# Fitting an antibody to a Bradyrhizobium protease-family protein

The surface this antibody covers combines a helix bearing both acidic and basic side chains, a short strand, and loops that mix hydrophobic and charged residues. It belongs to a ubiquitin-like protease family profile domain-containing protein from Bradyrhizobium, and the sequence shown may be just one domain.

Target sequence: MADFLFLPVNDASATDLNRRGSHWSFLLVDRRVRGRLVAYHYDSVLGYNDRFAATIAERVGANLQDAPISQQRNEYDCGVFVVDGTRALVSRLAAGPQPDLNLRNLVVDRRAL

Starting antibody Fv, with heavy and light variable domains: VH: QVQLQQSDAELVKPGASVKISCKASGYDFTLYHMHWVKQKPEQGLEWIGYIHPRKGTTKYNEKFKGKATLTADKSSSTAYMQLNSLTSEDSAVYFCKMGPPGYWGQGTTLTVSS VL: DIVMTQSQKFMSTSLGNRVSVTCKASQNIQIVLAWFQQKPGQSPKTLIYSATRRFSGVPDRFTGSGSGTDFTLTINNVQSEDLAEYFCQQYYSDPETFGGGTKLEIK

Predicted complex (target, then binder):
Amino acid sequence: MADFLFLPVNDASATDLNRRGSHWSFLLVDRRVRGRLVAYHYDSVLGYNDRFAATIAERVGANLQDAPISQQRNEYDCGVFVVDGTRALVSRLAAGPQPDLNLRNLVVDRRAL
Amino acid sequence: QVQLQQSDAELVKPGASVKISCKASGYDFTLYHMHWVKQKPEQGLEWIGYIHPRKGTTKYNEKFKGKATLTADKSSSTAYMQLNSLTSEDSAVYFCKMGPPGYWGQGTTLTVSS
Amino acid sequence: DIVMTQSQKFMSTSLGNRVSVTCKASQNIQIVLAWFQQKPGQSPKTLIYSATRRFSGVPDRFTGSGSGTDFTLTINNVQSEDLAEYFCQQYYSDPETFGGGTKLEIK
């Protein structure tokens, strides 16, 4: 069983076909402490996906926490933040037992997509 | 400098309709939901609903379905709330509010009087 | 509907003191909670969202804490301009609902 789980978050509604998703964020779920799962929510438009992240956290039995990440300045870069944020966190998780989960200084690169 | 500028106070008769405007500036109007909130003196705050300006989709508090209609005009960065079949119970201050993070409009006072 | 309860309607304090305003949700809302300040005759202003995140321009003497059902807004080093009513709001599920408010008086 993996210690960490990355889950995408979108504002789409499966129950309202007229409500298409317009924004992506992600969760890092820390499963290292049995019975005390924590889901860190990284949203490059802070606050936007809070309820959707909370719904996913509930389904996986995790307590949701807000996590720092640099903020996008346009309407179309959220996917780049998800990819580059995930890539940075994966790299940090591989490097040691106490990774820095703070992405406030994340630099995004569209070319790497 | 985000600003939500609402239309002026209204004095109207029972049975009439009113349309309150909320003009947004200083941010991407299409990036956030626009919410509407009712406040009566001594009765607190009630959520009316929201509109997604890009998609045009709406969500209403069941209490306000049939009472309120939310629309948005992307070209003018303006959200609107129409209130129908007005009664004295509709007398209140109405706010528009940007979704999280949330800036509030200055409020529009509606007085429904015989 | 999720009921948001602020059990203290009024609180009184002195300048420089620390006060805590509490809010209880009728069900688990994770961290999907905001706090607002409303001064007499003014529109509300957002203080906190995501339960703990200060909104732009909010002094760091305002802090939010809690998750699940129990939430606290703490005001350290209370200033005269903090005379206001404070509301919590859940935005976890529709309809979004507000607490009844807590009026802070400063002696």

All structures and binding outcomes here are computed, not measured. Binder residues are marked heavy or light, and all others belong to the target. Numbering runs sequentially along each chain instead of following an antibody scheme. Each variant is built on the running best, initially the starting antibody, and compared with it.

## The heavy-chain loops and the light-chain face

What does heavy p.Thr57Asp + light p.Ser93Ala do? Predicted binding is essentially unchanged, so the starting design stays. In CDR-H2, heavy Thr57 rests against target Asn18, whereas the aspartate only grazes Arg19. Light position 93 skims Arg51 as either serine or alanine, suggesting that its hydroxyl contributes little.

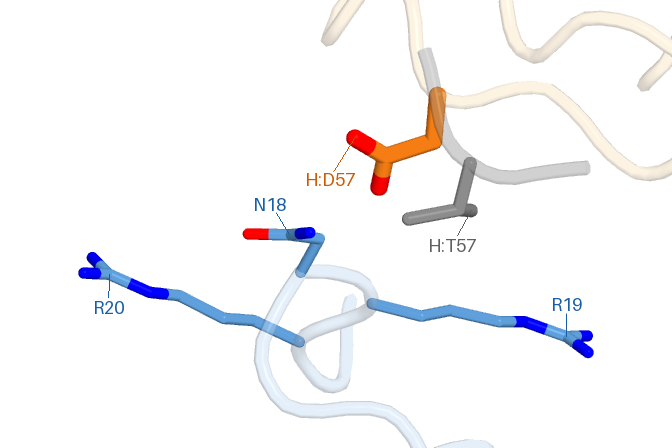
Heavy p.Thr57Asp near target Asn18, Arg19 and Arg20, with the old side chain gray, the new one orange and target residues blue. The close-ups each come from a single predicted structure, whose polar contacts are dashed; the text counts only contacts that most of the models share.

How does heavy p.Lys55Phe + light p.Tyr92Ser fare? The pair is predicted to be neutral and is not kept. Heavy Lys55 hydrogen-bonds to the Arg20 backbone, while phenylalanine lies against Ser22. Light Ser92 gives up the tyrosine's contact with Ala54, but light Asn28 gains a hydrogen bond to Glu58. These exchanges may cancel out.

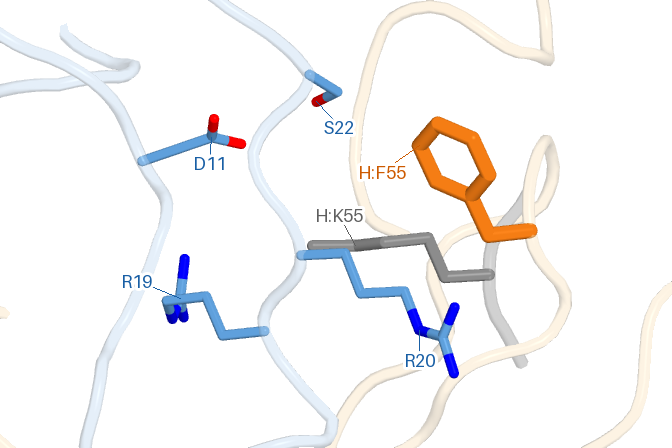
Heavy p.Lys55Phe beside target Arg19, Arg20 and Ser22.

What about heavy p.Tyr32Trp + light p.Ser50Arg? This combination is expected to hurt and is dropped. Heavy Trp32 adds Leu46 to the existing Val45 contact, and light Arg50 replaces serine's hydrogen bond to Asp50 with salt bridges to Asp50 and Asp66. However, light Val32 loses Arg51, light Arg53 loses Leu46, and heavy Lys55 loses its bond to Arg20. The larger side chains may win their contacts by displacing others.

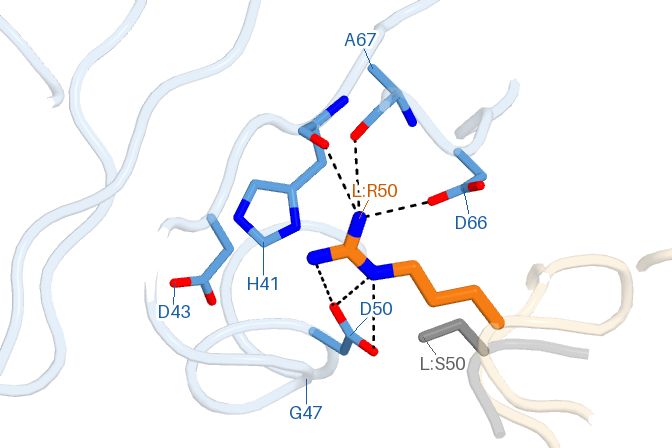
Light p.Ser50Arg with target Gly47, Asp50 and Asp66.

Does heavy p.Tyr32Lys + light p.Val32His change the picture? The modelled interface deteriorates sharply, and neither mutation is retained. Originally, heavy Tyr32 covers Val45 and light Val32 sits against Asp50 and Arg51. The variant cannot be placed reliably on the target. Putting polar groups into these packing sites could be costly, but either mutation might be responsible.

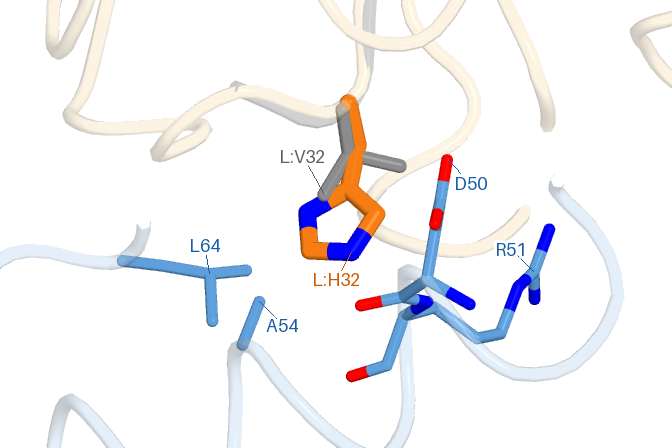
Light p.Val32His laid onto the earlier design's pose, near target Asp50, Arg51 and Ala54.

## Around Leu46, the helix and the strand

What happens with light p.Tyr49Val? Predicted binding is improved, making this the running best. The framework tyrosine touches Leu46 and Gly47, while valine touches only Leu46. A compact aliphatic group suits a leucine partner and may leave neighbouring loops more room, although the contacts alone do not explain the gain.

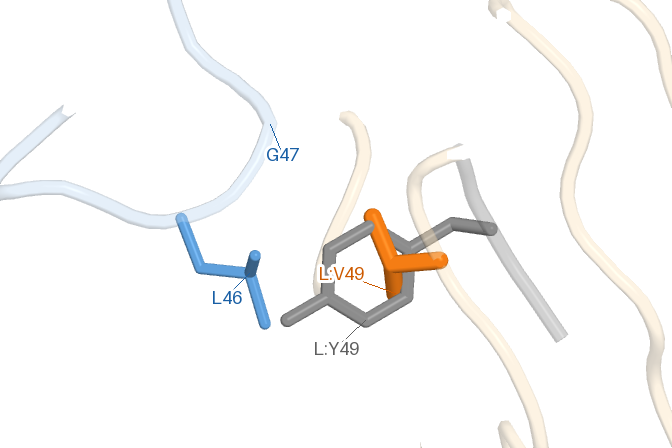
Light p.Tyr49Val next to target Leu46 and Gly47.

Does heavy p.His52Lys + light p.Ser93Ala make a difference? The modelled interface holds roughly steady, and the running best stands. Heavy His52 brushes Ser22 and Tyr48, and the lysine is similarly tentative beside Asp11. Light position 93 again stays at the fringe of Arg51. Opposite charges can be neighbours without forming a salt bridge.

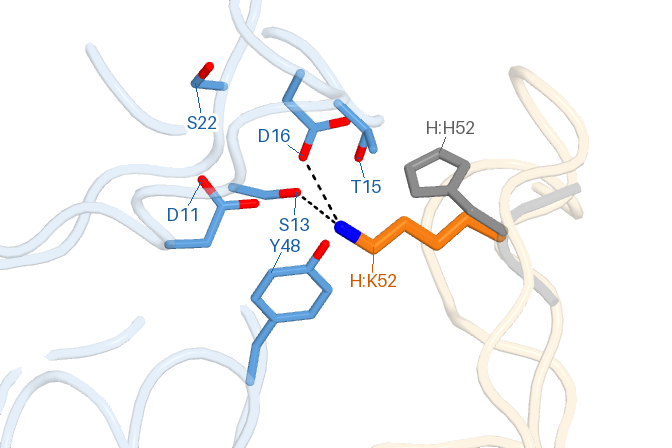
Heavy p.His52Lys among target Asp11, Ser22 and Tyr48.

What follows from light p.Tyr91Gln in CDR-L3? It is computed to be unfavorable, so tyrosine stays. The backbone hydrogen bond to Arg51 survives, but the packing and hydrogen bond with Asp50 disappear, and light Gln30 loses touch with Glu58. Glutamine can form hydrogen bonds, yet probably lacks the ring's reach and shape.

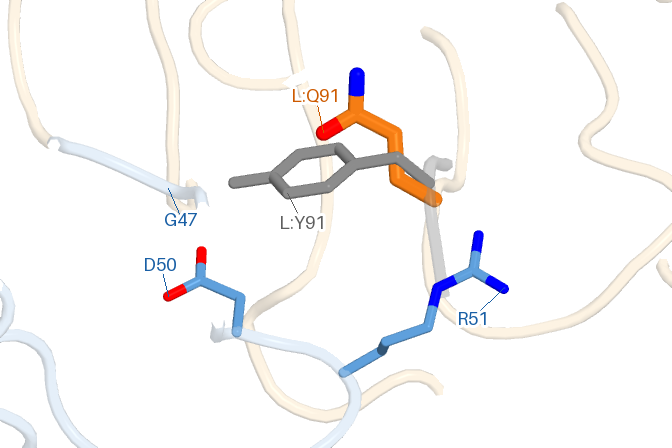
Light p.Tyr91Gln with target Gly47, Asp50 and Arg51.

And light p.Arg53Ile in CDR-L2? This is predicted to be strongly deleterious and is discarded. Arginine lies along Leu46, Asp66 and Pro68 and forms a salt bridge with Asp66, whereas the isoleucine variant has no dependable bound structure. The site appears to need both a long hydrocarbon stem and a positive tip.

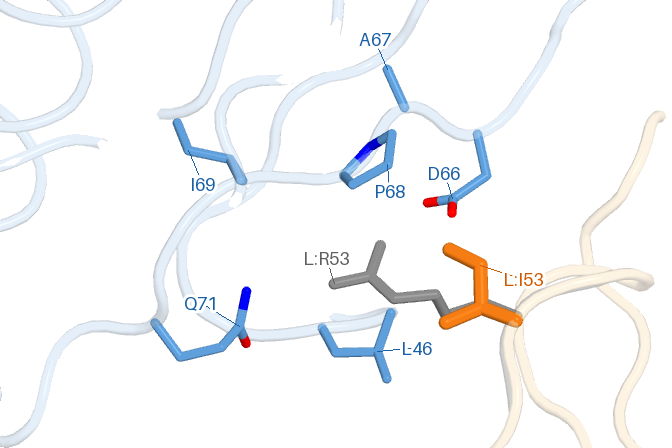
Light p.Arg53Ile overlaid on the earlier design's pose, near target Leu46, Asp66 and Pro68.

Where does heavy p.Pro100Asn + light p.Val32Gly lead? Predicted binding is greatly reduced, and the pair is set aside. Heavy Pro100 normally meets Gly47, and light Val32 meets Asp50 and Arg51, but the variant's placement is too uncertain to read. Both mutations could loosen their loops, and glycine also removes packing surface.

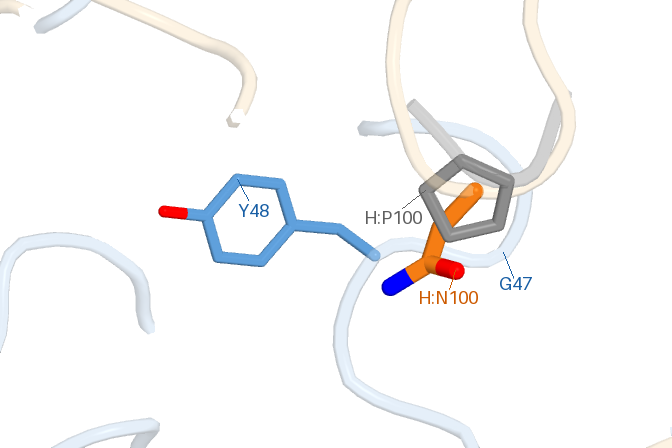
Heavy p.Pro100Asn beside target Gly47 and Tyr48.

## CDR-L1 and the other binding loops

What is the effect of heavy p.Lys55Glu + light p.Gln30Asp? It is computed to be neutral, and neither carries forward. Heavy position 55 makes only glancing contact with either charge. Light Asp30 still meets Ala54 and Leu64 but lacks glutamine's Glu58 contact and hydrogen bond to the Leu64 backbone. Light Tyr92 shifts from Ala54 and Glu58 toward Arg51, and new packing of heavy Pro100 against Val45 and Leu46 may offset the losses.

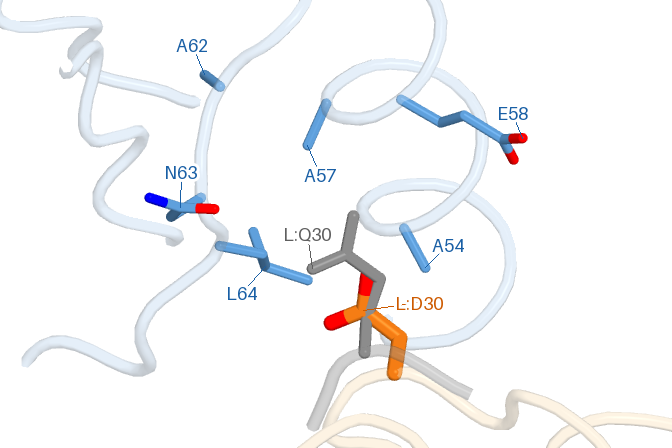
Light p.Gln30Asp near target Ala54, Glu58 and Leu64.

How about light p.Gln30His + light p.Val32Leu? Predicted binding is about the same, so the running best remains. Light His30 trades the hydrogen bond to the Leu64 backbone for one to Glu58. Light Leu32 preserves valine's packing against Asp50 and Arg51, suggesting that a modestly larger aliphatic residue fits.

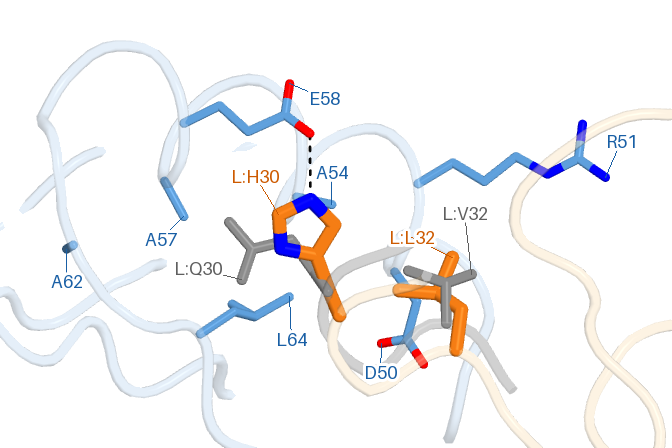
Light p.Gln30His + light p.Val32Leu with target Asp50, Arg51, Ala54 and Glu58.

What does heavy p.Pro101Phe do in CDR-H3? The modelled interface deteriorates, and proline is retained. Phenylalanine keeps the Leu46 contact and reaches Gly47, but heavy Pro100 loses its own hold on Gly47. The ring may simply crowd out its neighbour.

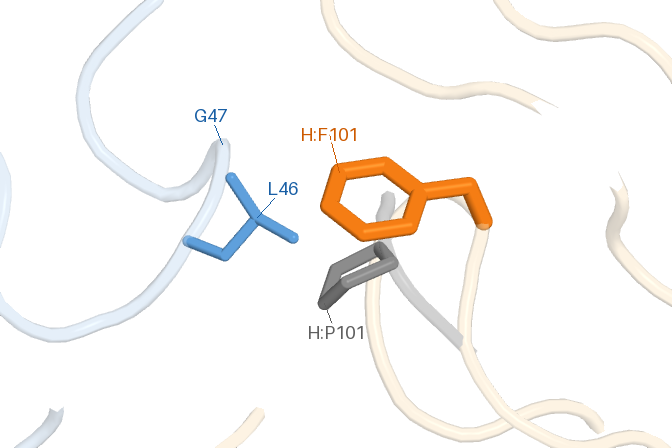
Heavy p.Pro101Phe beside target Leu46 and Gly47.

Does heavy p.His52Phe matter? It is predicted to be neutral and is not adopted. Phenylalanine settles against Ser22, where histidine only skirts Ser22 and Tyr48. A small polar serine probably offers little reward to a hydrophobic ring.

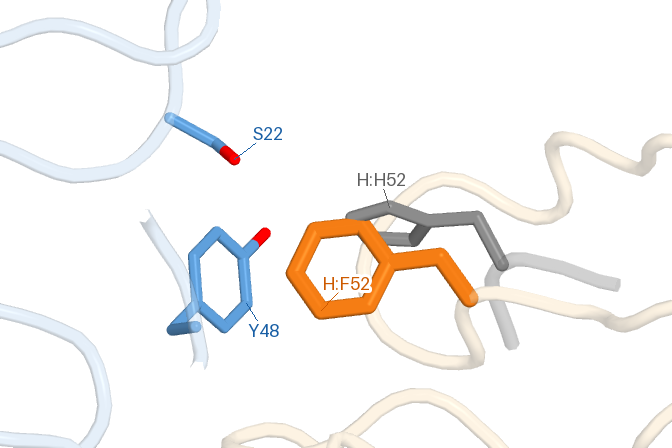
Heavy p.His52Phe with target Ser22 and Tyr48.

What comes of light p.Tyr92Leu + light p.Asp94Ser? Together they are expected to hurt, and both are left behind. Light Leu92 leans on Arg51 instead of meeting Ala54 and hydrogen-bonding to Glu58. Light Ser94 loses the salt bridge to Arg51 and finds no steady partner. Because another variant tolerates losing the tyrosine, the missing charge is the likelier cause, though it is not tested alone.

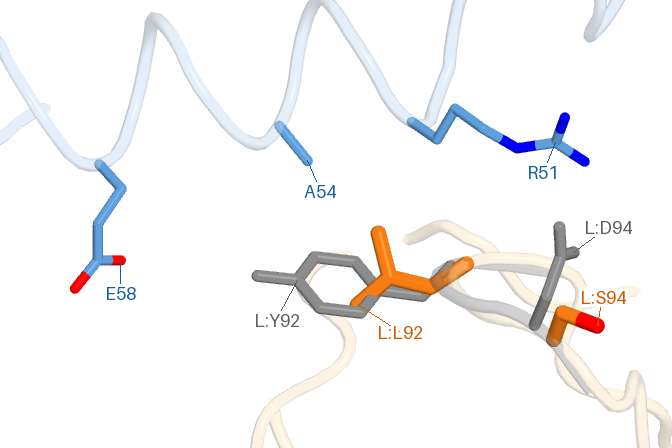
Light p.Tyr92Leu + light p.Asp94Ser near target Arg51, Ala54 and Glu58.

## Across the helix and its surrounding loops

How does heavy p.Thr30Asn + light p.Gln30His turn out? The pair is computed to be favorable and joins light Val49 in the running best. In CDR-H1, heavy Asn30 rests against Glu75 where threonine made a hydrogen bond. Light His30 keeps Ala54 and Glu58 but releases Leu64. Elsewhere, heavy Leu31 gains Gln72, light Tyr91 gains Gly47, and light Tyr92 swaps its Glu58 hydrogen bond for one from its backbone to Arg51. The benefit may lie in this wider settling, and neither mutation can claim it alone.

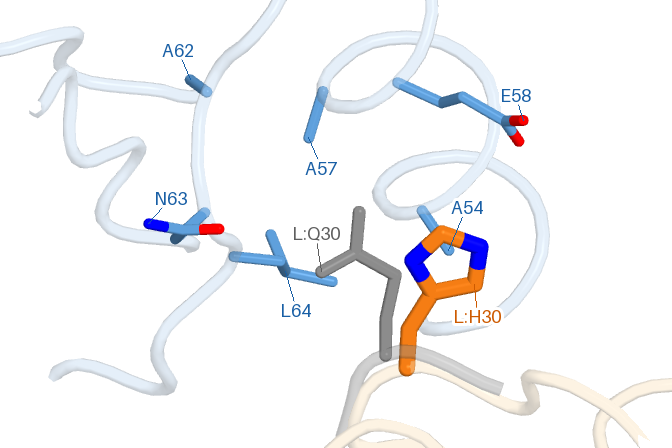
Light p.Gln30His alongside target Ala54, Glu58 and Leu64.

What about heavy p.Lys59Asp + light p.Val32Trp? Predicted binding is severely reduced, so the pair is not kept. Heavy Lys59 scarcely reaches Asp16, while light Val32 sits directly against Asp50. No trustworthy arrangement emerges for the variant, but tryptophan may be too bulky for a site that accommodates valine or leucine.

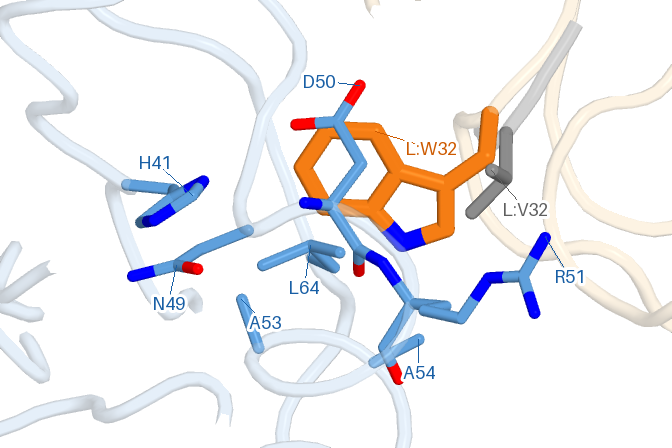
Light p.Val32Trp superimposed on the earlier design's pose, near target Asp50, Arg51 and Ala54.

Does heavy p.Pro101Arg + light p.Tyr92Arg shift the balance? The change is expected to make little difference and is passed over. Light Arg92 keeps the Ala54 contact and exchanges Arg51 for a hydrogen bond to Thr55 and a salt bridge with Glu58. Heavy Pro101 has no steady partner at this stage, and its replacement brings positive charge near Arg51. That repulsion, with lost packing at Gln72 and Gly47, may cancel the gains.

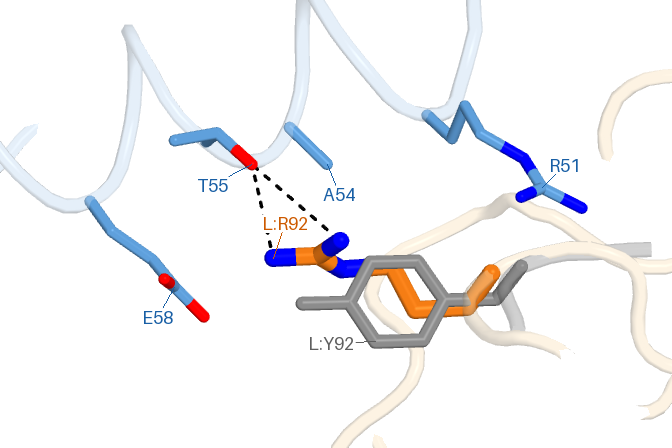
Light p.Tyr92Arg with target Arg51, Ala54, Thr55 and Glu58.

What happens with heavy p.Tyr32Thr + heavy p.Lys55His? The modelled interface improves, and both mutations are carried forward. Heavy Thr32 contacts Tyr48 in place of tyrosine's partner, Val45. Heavy His55 lies against Arg19 and hydrogen-bonds to it, replacing lysine's bond to the Arg20 backbone. Hydrogen bonds also appear from heavy Asn30 to Glu75 and from heavy His52 to Tyr48. The smaller threonine may allow a closer fit, and a mostly uncharged histidine may suit the arginine-bearing loop, but their effects cannot be separated.

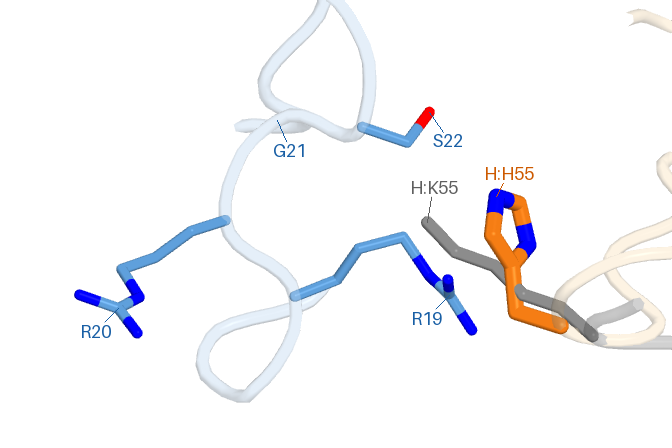
Heavy p.Lys55His beside target Arg19, Arg20, Gly21 and Ser22.

## What this target wants from a binder

The best design overall carries heavy p.Thr30Asn + heavy p.Tyr32Thr + heavy p.Lys55His + light p.Gln30His + light p.Tyr49Val. Its predicted binding is greatly improved over the start, and its interface is modelled with confidence.

Final sequences: VH: QVQLQQSDAELVKPGASVKISCKASGYDFNLTHMHWVKQKPEQGLEWIGYIHPRHGTTKYNEKFKGKATLTADKSSSTAYMQLNSLTSEDSAVYFCKMGPPGYWGQGTTLTVSS VL: DIVMTQSQKFMSTSLGNRVSVTCKASQNIHIVLAWFQQKPGQSPKTLIVSATRRFSGVPDRFTGSGSGTDFTLTINNVQSEDLAEYFCQQYYSDPETFGGGTKLEIK

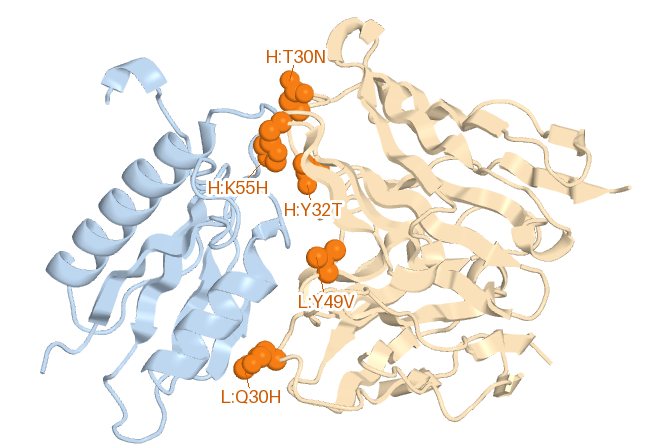
The whole final complex, with the target pale blue, the binder pale orange and side chains that differ from the start as orange spheres.

The predictions favor a light chain that complements the target's charges. Light Arg53 supplies a long, positive side chain for Asp66, while acidic light Asp94 and light Glu96 pair with Arg51. Target Asp50 takes hydrogen bonds from small light Ser50 and aromatic light Tyr91, with a modest aliphatic residue alongside at light position 32. Around Leu46 and Gly47, the preference is for compact shapes: light Val49, heavy Pro100 and heavy Pro101.

Farther out, the predictions favor small or medium polar residues, supported as pairs. Heavy Asn30 at Glu75 comes with light His30 at Ala54 and Glu58, and heavy Thr32 at Tyr48 comes with heavy His55 at Arg19.

They argue against giving up light Arg53 or light Tyr91, and against phenylalanine at heavy position 101. Combined mutations also cast doubt on removing the charge of light Asp94, enlarging light Ser50, or putting glycine, histidine or tryptophan at light position 32. On this surface, a new contact is best judged together with the existing contacts it disturbs.